The target is a bacterial adenylosuccinate lyase, or possibly one domain of it: MLHRHLNHQRYTLAAIDDAIARGRWGDWAELRQAALSDPVLLDKIERVCQARTADPYAQRYHFWRHYAQQHRASA

The starting binder is a nanobody: QVQLQESGGGLVQAGGSLRLSCAASGRSISNYVVGWFRQAPGKEREFVATVLVRAGIAVYADFVKGRFTLSRDNAKNMVYLQMNSLKPEDTAVYYCGAMGLGSPDSDSGDFDYWGQGTQVTVSS

Predicted starting complex, target first:
């Protein structure tokens, strides 16, 4: 937990896209951590992933889209 | 809870192949993220590959893409890592881990369950 007041401010749609497409596992862990307590961020993740299904990194976007959907359904 | 047990490690020459298995018990892992990590002596645990078990969607660390293939068998509650074209730098203890999807199974957004690891040694 890095900065409690900056989770959604830190993650613009562009930052989420970058983290998913080019992030390392640690960057992914930070995004997951932020999304656990922030449904706005979870919605942003889904939006980014839905916009990117034709991207050459599509498997990463498919992973995060399914992660977000399954997380929301479990919540 | 979920219990994980790795198998399939061993000694292999460079260029060889091994298939690691992660057997899960206690609960179906279909709603889990399962991953493979490795740790060589004196190094931090390093991400190798992960799968959303239900959908079968796998992602690989850049350094192993193309050589390793992750698969799962939901009926047997198993995840596999097929490792081909092995190099001496792949020598490590390989761990499988699992992370439930949803608040009750995760308080950090990271893996909650770990196996004991299986040693992979690649000789030059």
């Amino acid at each position: 937990m890095l900065h409690r007041h900056l989770n959604h401010q830190r993650y613009t749609l562009a930052a989420i896209d970058d983290a998913i497409a080019r992030g390392r596992w640690g960057d992914w862990a930070e995004l997951r951590q932020a999304a656990l307590s922030d449904p706005v961020l979870l919605d942003k993740i889904e939006r980014v992933c839905q916009a990117r299904t034709a991207d050459p990194y599509a498997q990463r976007y498919h992973f995060w889209r399914h992660y977000a959907q399954q997380h929301r359904a479990s919540a | 809870q979920v219990q994980l047990q790795e198998s399939g490690g061993g000694l292999v020459q460079a260029g060889g192949s091994l298939r690691l298995s992660c057997a899960a018990s206690g609960r179906s892992i279909s709603n889990y993220v399962v991953g493979w990590f490795r740790q060589a002596p004196g190094k931090e645990r390093e991400f190798v590959a992960t799968v959303l078990v239900r959908a079968g969607i796998a992602v690989y660390a850049d350094f192993v893409k193309g050589r390793f293939t992750l698969s799962r068998d939901n009926a047997k509650n198993m995840v596999y890592l097929q490792m081909n074209s092995l190099k001496p730098e792949d020598t490590a203890v390989y761990y499988c881990g699992a992370m439930g999807l949803g608040s009750p199974d995760s308080d950090s957004g990271d893996f909650d369950y770990w196996g004991q690891g299986t040693q992979v040694t690649v000789s030059s």

The site is helical and rich in aromatic side chains. Nanobody framework residues F37 and F47 rest against target W25, CDR2 covers the surface around target F63 and H66, and CDR3 reaches target W25, R32, Y67, Q70 and S74. Residues are numbered sequentially along each chain, not by an antibody convention. All structures and effects on binding described here are computed, not measured.

## Variant 1

Y32S with D105P is predicted to improve binding over the start. Neither original residue has a steady target contact. S32 still has none, while P105 grazes target L36. Elsewhere, binder V59 gains contact with target Q59, and binder D110 forms a hydrogen bond to target W25. Proline may help by restricting the CDR3 backbone, although its effect cannot be separated from that of Y32S. This variant becomes the running best.

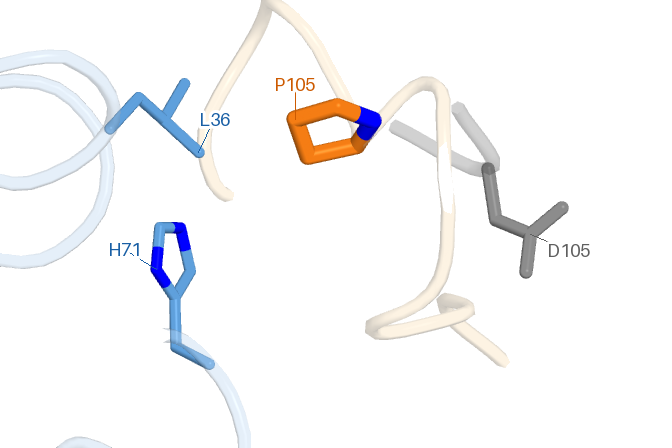
D105P near target L36 and H71, with the old side chain gray, the new one orange and target residues blue. Dashes in these pictures mark polar contacts in a single prediction; a bond that most other predictions lack is treated as absent in the text.

## Variant 2

G102A, S108Q and D110L together are predicted to be strongly deleterious. L110 lies against target W25 and A29, but its hydrocarbon side chain cannot accept a hydrogen bond as aspartate does. Q108 loses the serine's light contacts, and A102 brushes target L36 instead of S74. Backbone hydrogen bonds also rearrange, suggesting a resettled CDR3. The running best is unchanged.

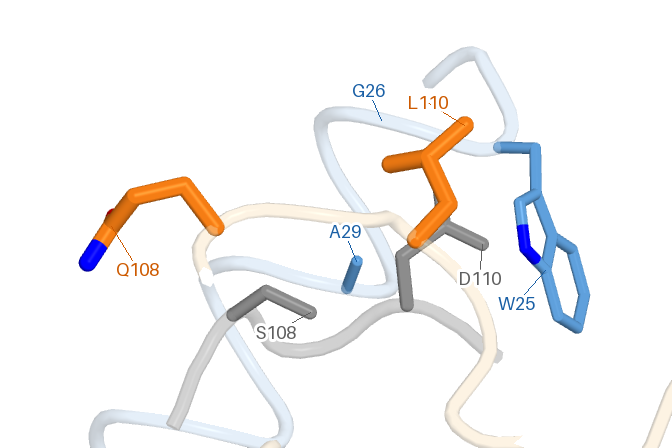
D110L and S108Q beside target W25, G26 and A29, with the old binder laid onto the new pose.

## Variant 3

The combination of L52S, L101F and S103D is far inferior by the score and is discarded. In the running best, L52 contacts target F63, H66 and Y67, L101 contacts target Y67 and Q70, and S103 has no steady partner. The variant cannot be placed reliably, so its contacts are unknown. A small, polar serine plausibly covers the three rings poorly.

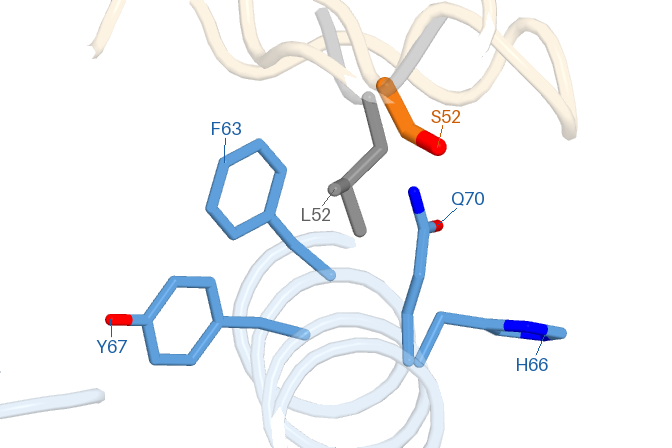
L52S superimposed on the earlier pose, with target F63, H66, Y67 and Q70.

## Variant 4

T50L with G109V is predicted to impair binding. L50 keeps the threonine's contacts with target W25 and F63 and adds W28, but binder A55 loses target H66 and binder I57 loses target F63. The larger side chain may displace its CDR2 neighbors. V109 also lacks the glycine's backbone hydrogen bond to target R32. Neither mutation is kept.

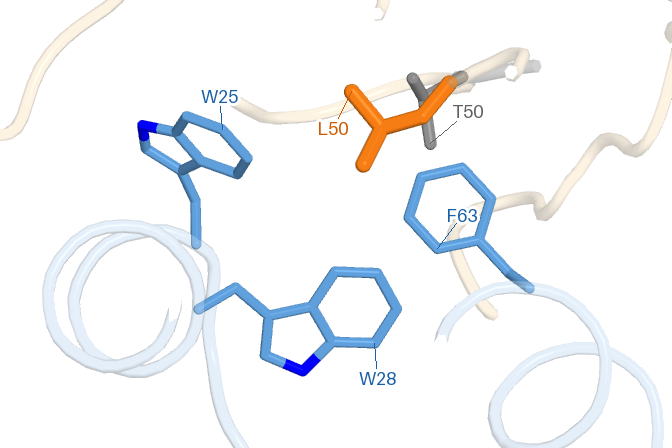
T50L among target W25, W28 and F63.

## Variant 5

Pairing L101F with G102L is predicted to be deleterious. F101 adds target H71 to the existing Y67 and Q70 contacts, and L102 meets target H71 and S74. However, binder V33 parts from target F63, and binder G109 loses its bond to target R32. Added bulk at one edge seems to cost fit elsewhere, and the running best stands.

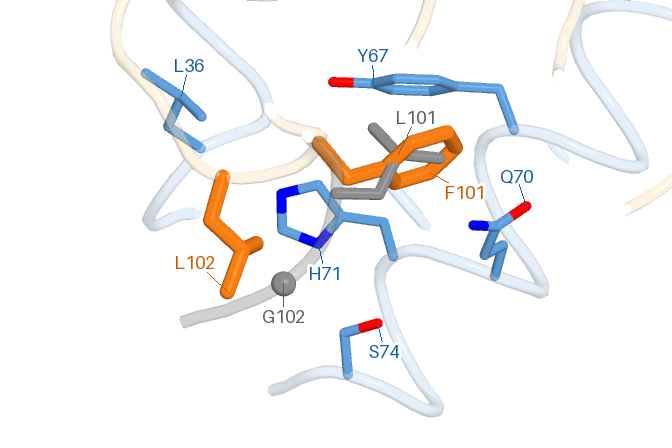
L101F and G102L with target L36, Y67, Q70, H71 and S74.

## Variant 6

With S103D and S108Y, the design is inferior by the score. Position 103 has no steady contact before or after, and Y108 gives up the serine's light touch on target A29 and Q33. The binder shifts, losing the bond from its D110 to target W25, perhaps to accommodate the tyrosine ring. Both mutations are dropped.

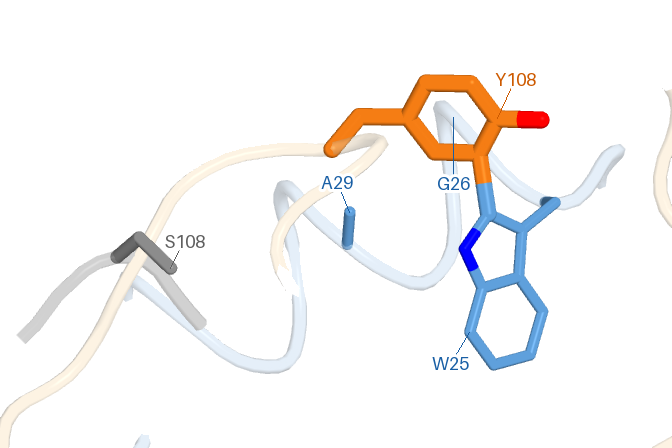
S108Y near target W25, G26 and A29, with the old binder overlaid on the new pose.

## Variant 7

N31S plus V33W is predicted to impair binding severely. In the running best, N31 only skims target Q70, whereas V33 sits against target F63 and Y67. No dependable pose emerges for the variant. Tryptophan may be too large for the space that valine fills, and the pair is not retained.

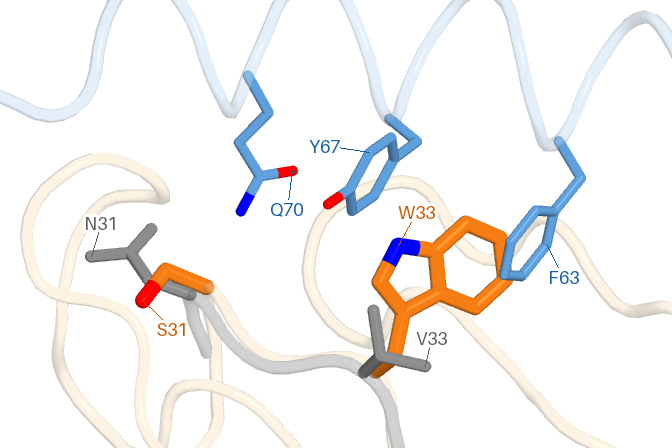
V33W and N31S placed on the earlier pose, beside target F63, Y67 and Q70.

## Variant 8

S32N, V59T and D110I are jointly predicted to be highly deleterious. Before mutation, S32 has no steady contact, V59 touches target W28, Q59, R60 and F63, and D110 bonds to target W25. The new binding geometry is uncertain, but threonine would bring a hydroxyl between aromatic rings, and isoleucine would remove a hydrogen bond acceptor. The running best remains.

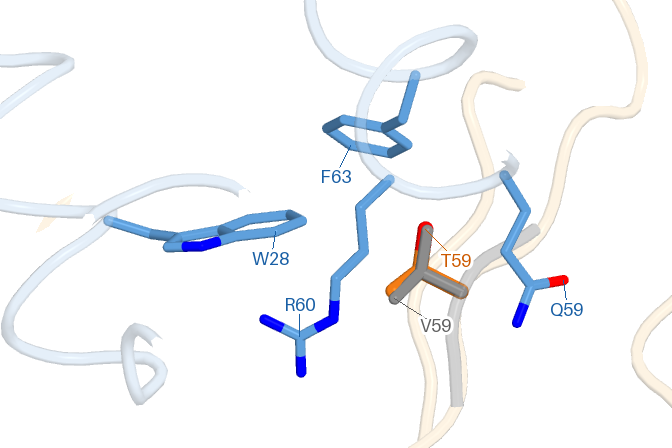
V59T overlaid on the earlier pose, with target W28, Q59, R60 and F63.

## Variant 9

A58Y with D110L is much inferior by the score. Y58, like alanine, only grazes target Q59. L110 trades the hydrogen bond to target W25 for nonpolar contact and bonds to target R32 through its backbone. Binder D112 gains a salt bridge to that arginine, while binder V59 and L101 lose target Q59 and Y67, respectively. The gains apparently fail to offset the losses, and the variant is set aside.

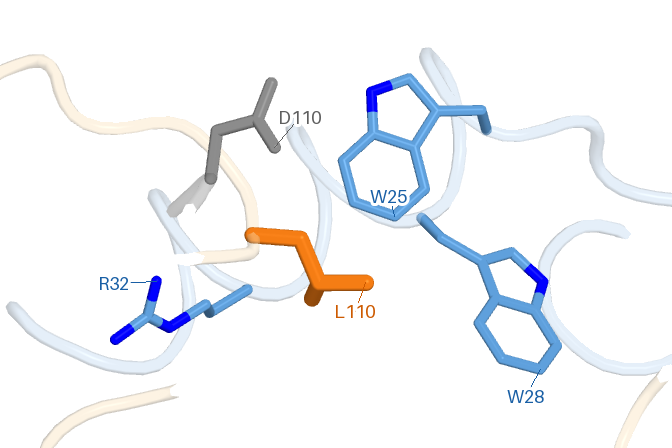
D110L with target W25, W28 and R32.

## Variant 10

Introducing V51E, S103A and G109R is predicted to impair binding greatly. Originally V51 brushes target F63, S103 has no steady partner, and the G109 backbone bonds to target R32. Without a reliable model of the new complex, explanations are tentative: arginine may repel target R32, or glutamate may disturb the base of CDR2. None is carried forward.

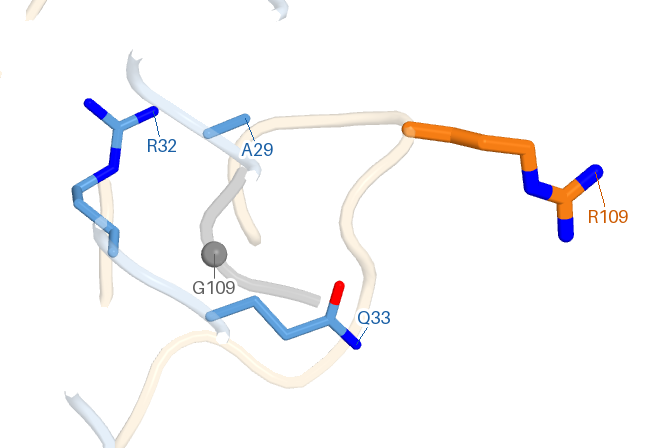
G109R laid onto the earlier pose, near target A29, R32 and Q33.

## Variant 11

The pair S103Q and S106D is predicted to be deleterious. Neither new residue contacts the target steadily, whereas S106 lightly touches target L36. Binder S108 gains a backbone hydrogen bond to target Q33, but binder D110 loses its bond to target W25. The effect is probably indirect, through loop shape. The running best is kept.

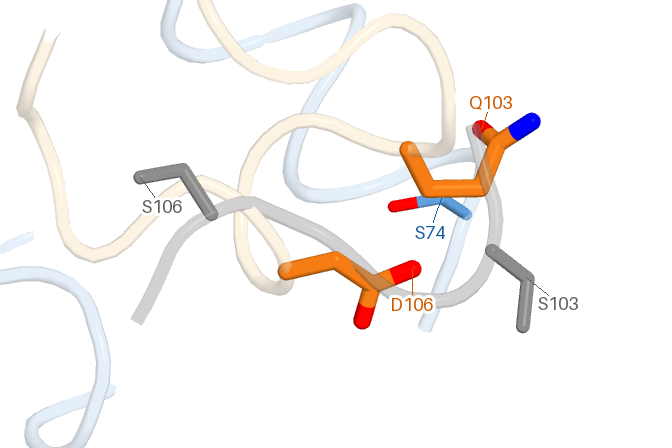
S103Q and S106D with target S74, the old binder superimposed on the new pose.

## Variant 12

R54L and V59F give a design that is inferior by the score. L54 has less contact with target Q70 than arginine does, and F59 reaches the same target residues as valine. Despite a new backbone bond from binder Y60 to target Q59, binder V33, M99 and D110 lose their respective interactions with target F63, R32 and W25. The larger ring may wedge the surfaces apart, and both mutations are rejected.

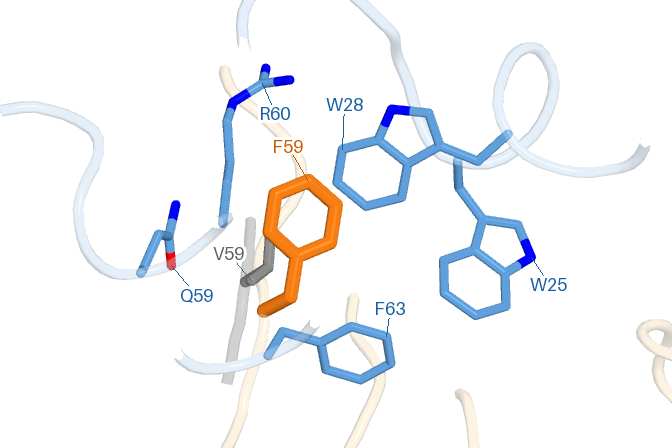
V59F among target W25, W28, Q59, R60 and F63.

## Variant 13

M99L with L101V is predicted to be beneficial. L99 preserves the contact with target R32, and V101, although smaller than leucine, adds target H71 to Y67 and Q70. Binder N31 gains a backbone hydrogen bond to target Q70, and binder P105 settles against target Q33. Compact side chains may let CDR3 sit closer. Both mutations enter the running best.

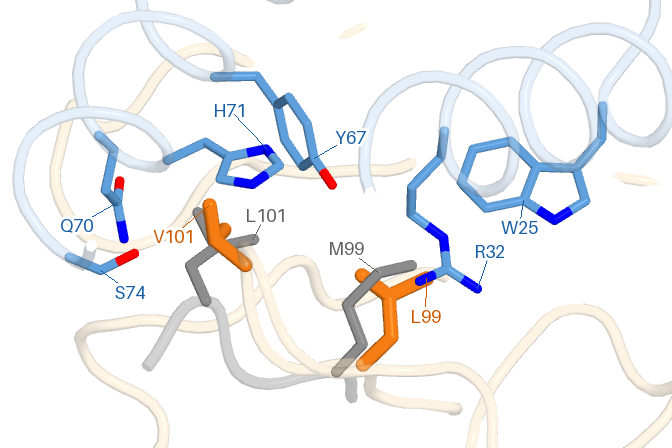
L101V and M99L with target W25, R32, Y67, Q70, H71 and S74.

## Variant 14

Adding I57V, G100R and D112P makes the design superior by the score. V57 retains the isoleucine's contacts with target H62, F63 and H66, while positions 100 and 112 have no steady contact before or after. The bond from binder N31 to target Q70 disappears. These contacts do not explain the gain, but the variant becomes the running best.

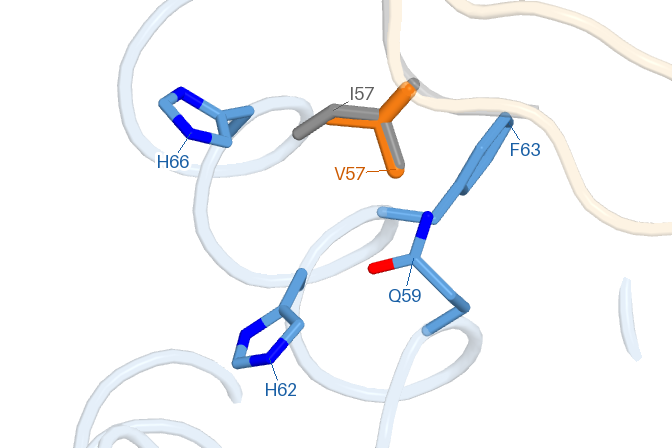
I57V beside target Q59, H62, F63 and H66.

## Variant 15

A55F, V57L and P105Q are predicted to impair binding sharply. The nanobody adopts a different pose: its position 55 moves from target H66 to W25, position 57 exchanges target H62 and H66 for R32 while keeping F63, and position 105 loses target Q33. The enlarged CDR2 side chains may not fit the earlier arrangement. The running best does not change.

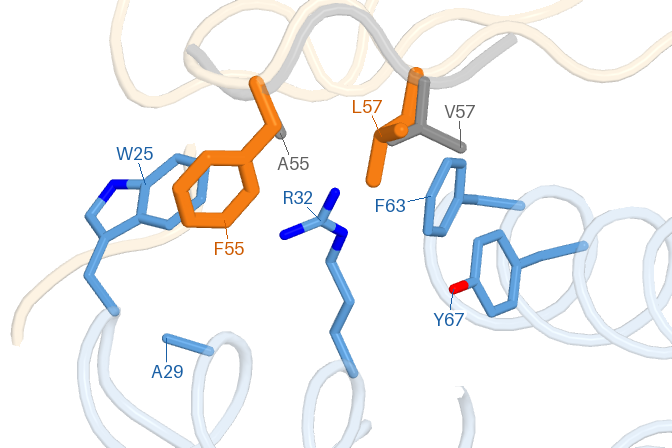
V57L and A55F with target W25, R32, F63 and Y67, the old binder laid onto the new pose.

## Variant 16

The set L52R, P105L and G109K is predicted to be strongly deleterious. In the running best, L52 lies against target F63, H66, Y67 and Q70, P105 meets target Q33, and G109 now just grazes target A29. The variant has no trustworthy pose. Placing a charge in the aromatic patch is one plausible cost, and losing the loop's proline and glycine is another. These mutations are discarded.

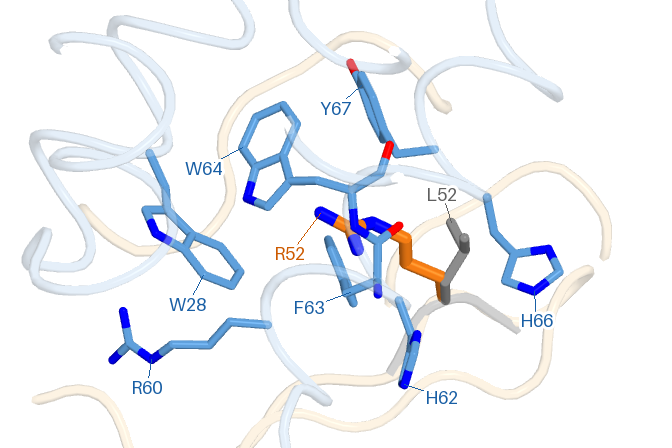
L52R superimposed on the earlier pose, with target residues including F63, W64, H66 and Y67.

## The final design

Variant 14 is the best overall and is far superior to the start by the score, with a confidently predicted interface. It carries Y32S, I57V, M99L, G100R, L101V, D105P and D112P.

Its sequence is: QVQLQESGGGLVQAGGSLRLSCAASGRSISNSVVGWFRQAPGKEREFVATVLVRAGVAVYADFVKGRFTLSRDNAKNMVYLQMNSLKPEDTAVYYCGALRVGSPPSDSGDFPYWGQGTQVTVSS

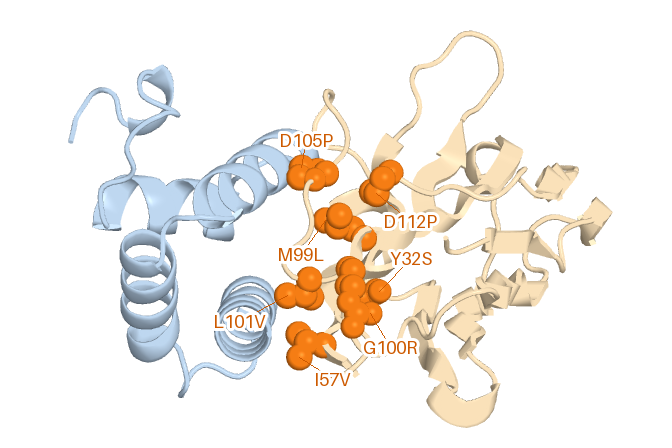
The final complex, with the target pale blue, the binder pale orange and side chains that differ from the start as orange spheres.

The predictions favor a close, mostly nonpolar cover for the target's aromatic residues. Binder F37, F47, T50 and F111 surround target W25, and D110 supplies a hydrogen bond to it; every variant that loses this bond is inferior. The target surface formed by W28, F63, H66 and Y67 suits small or medium side chains, namely binder V33, L52, A55, V57 and V59. In CDR3, the favored combination places L99 against target R32, V101 against target Y67, Q70 and H71, and P105 against target Q33.

The predictions disfavor added bulk at binder positions 33, 50, 55, 59 and 101, polar or charged replacements at 52 and 59, hydrophobic residues at 110, and larger residues at 108 and 109. Because every variant combines mutations, these preferences remain inferences about the individual positions.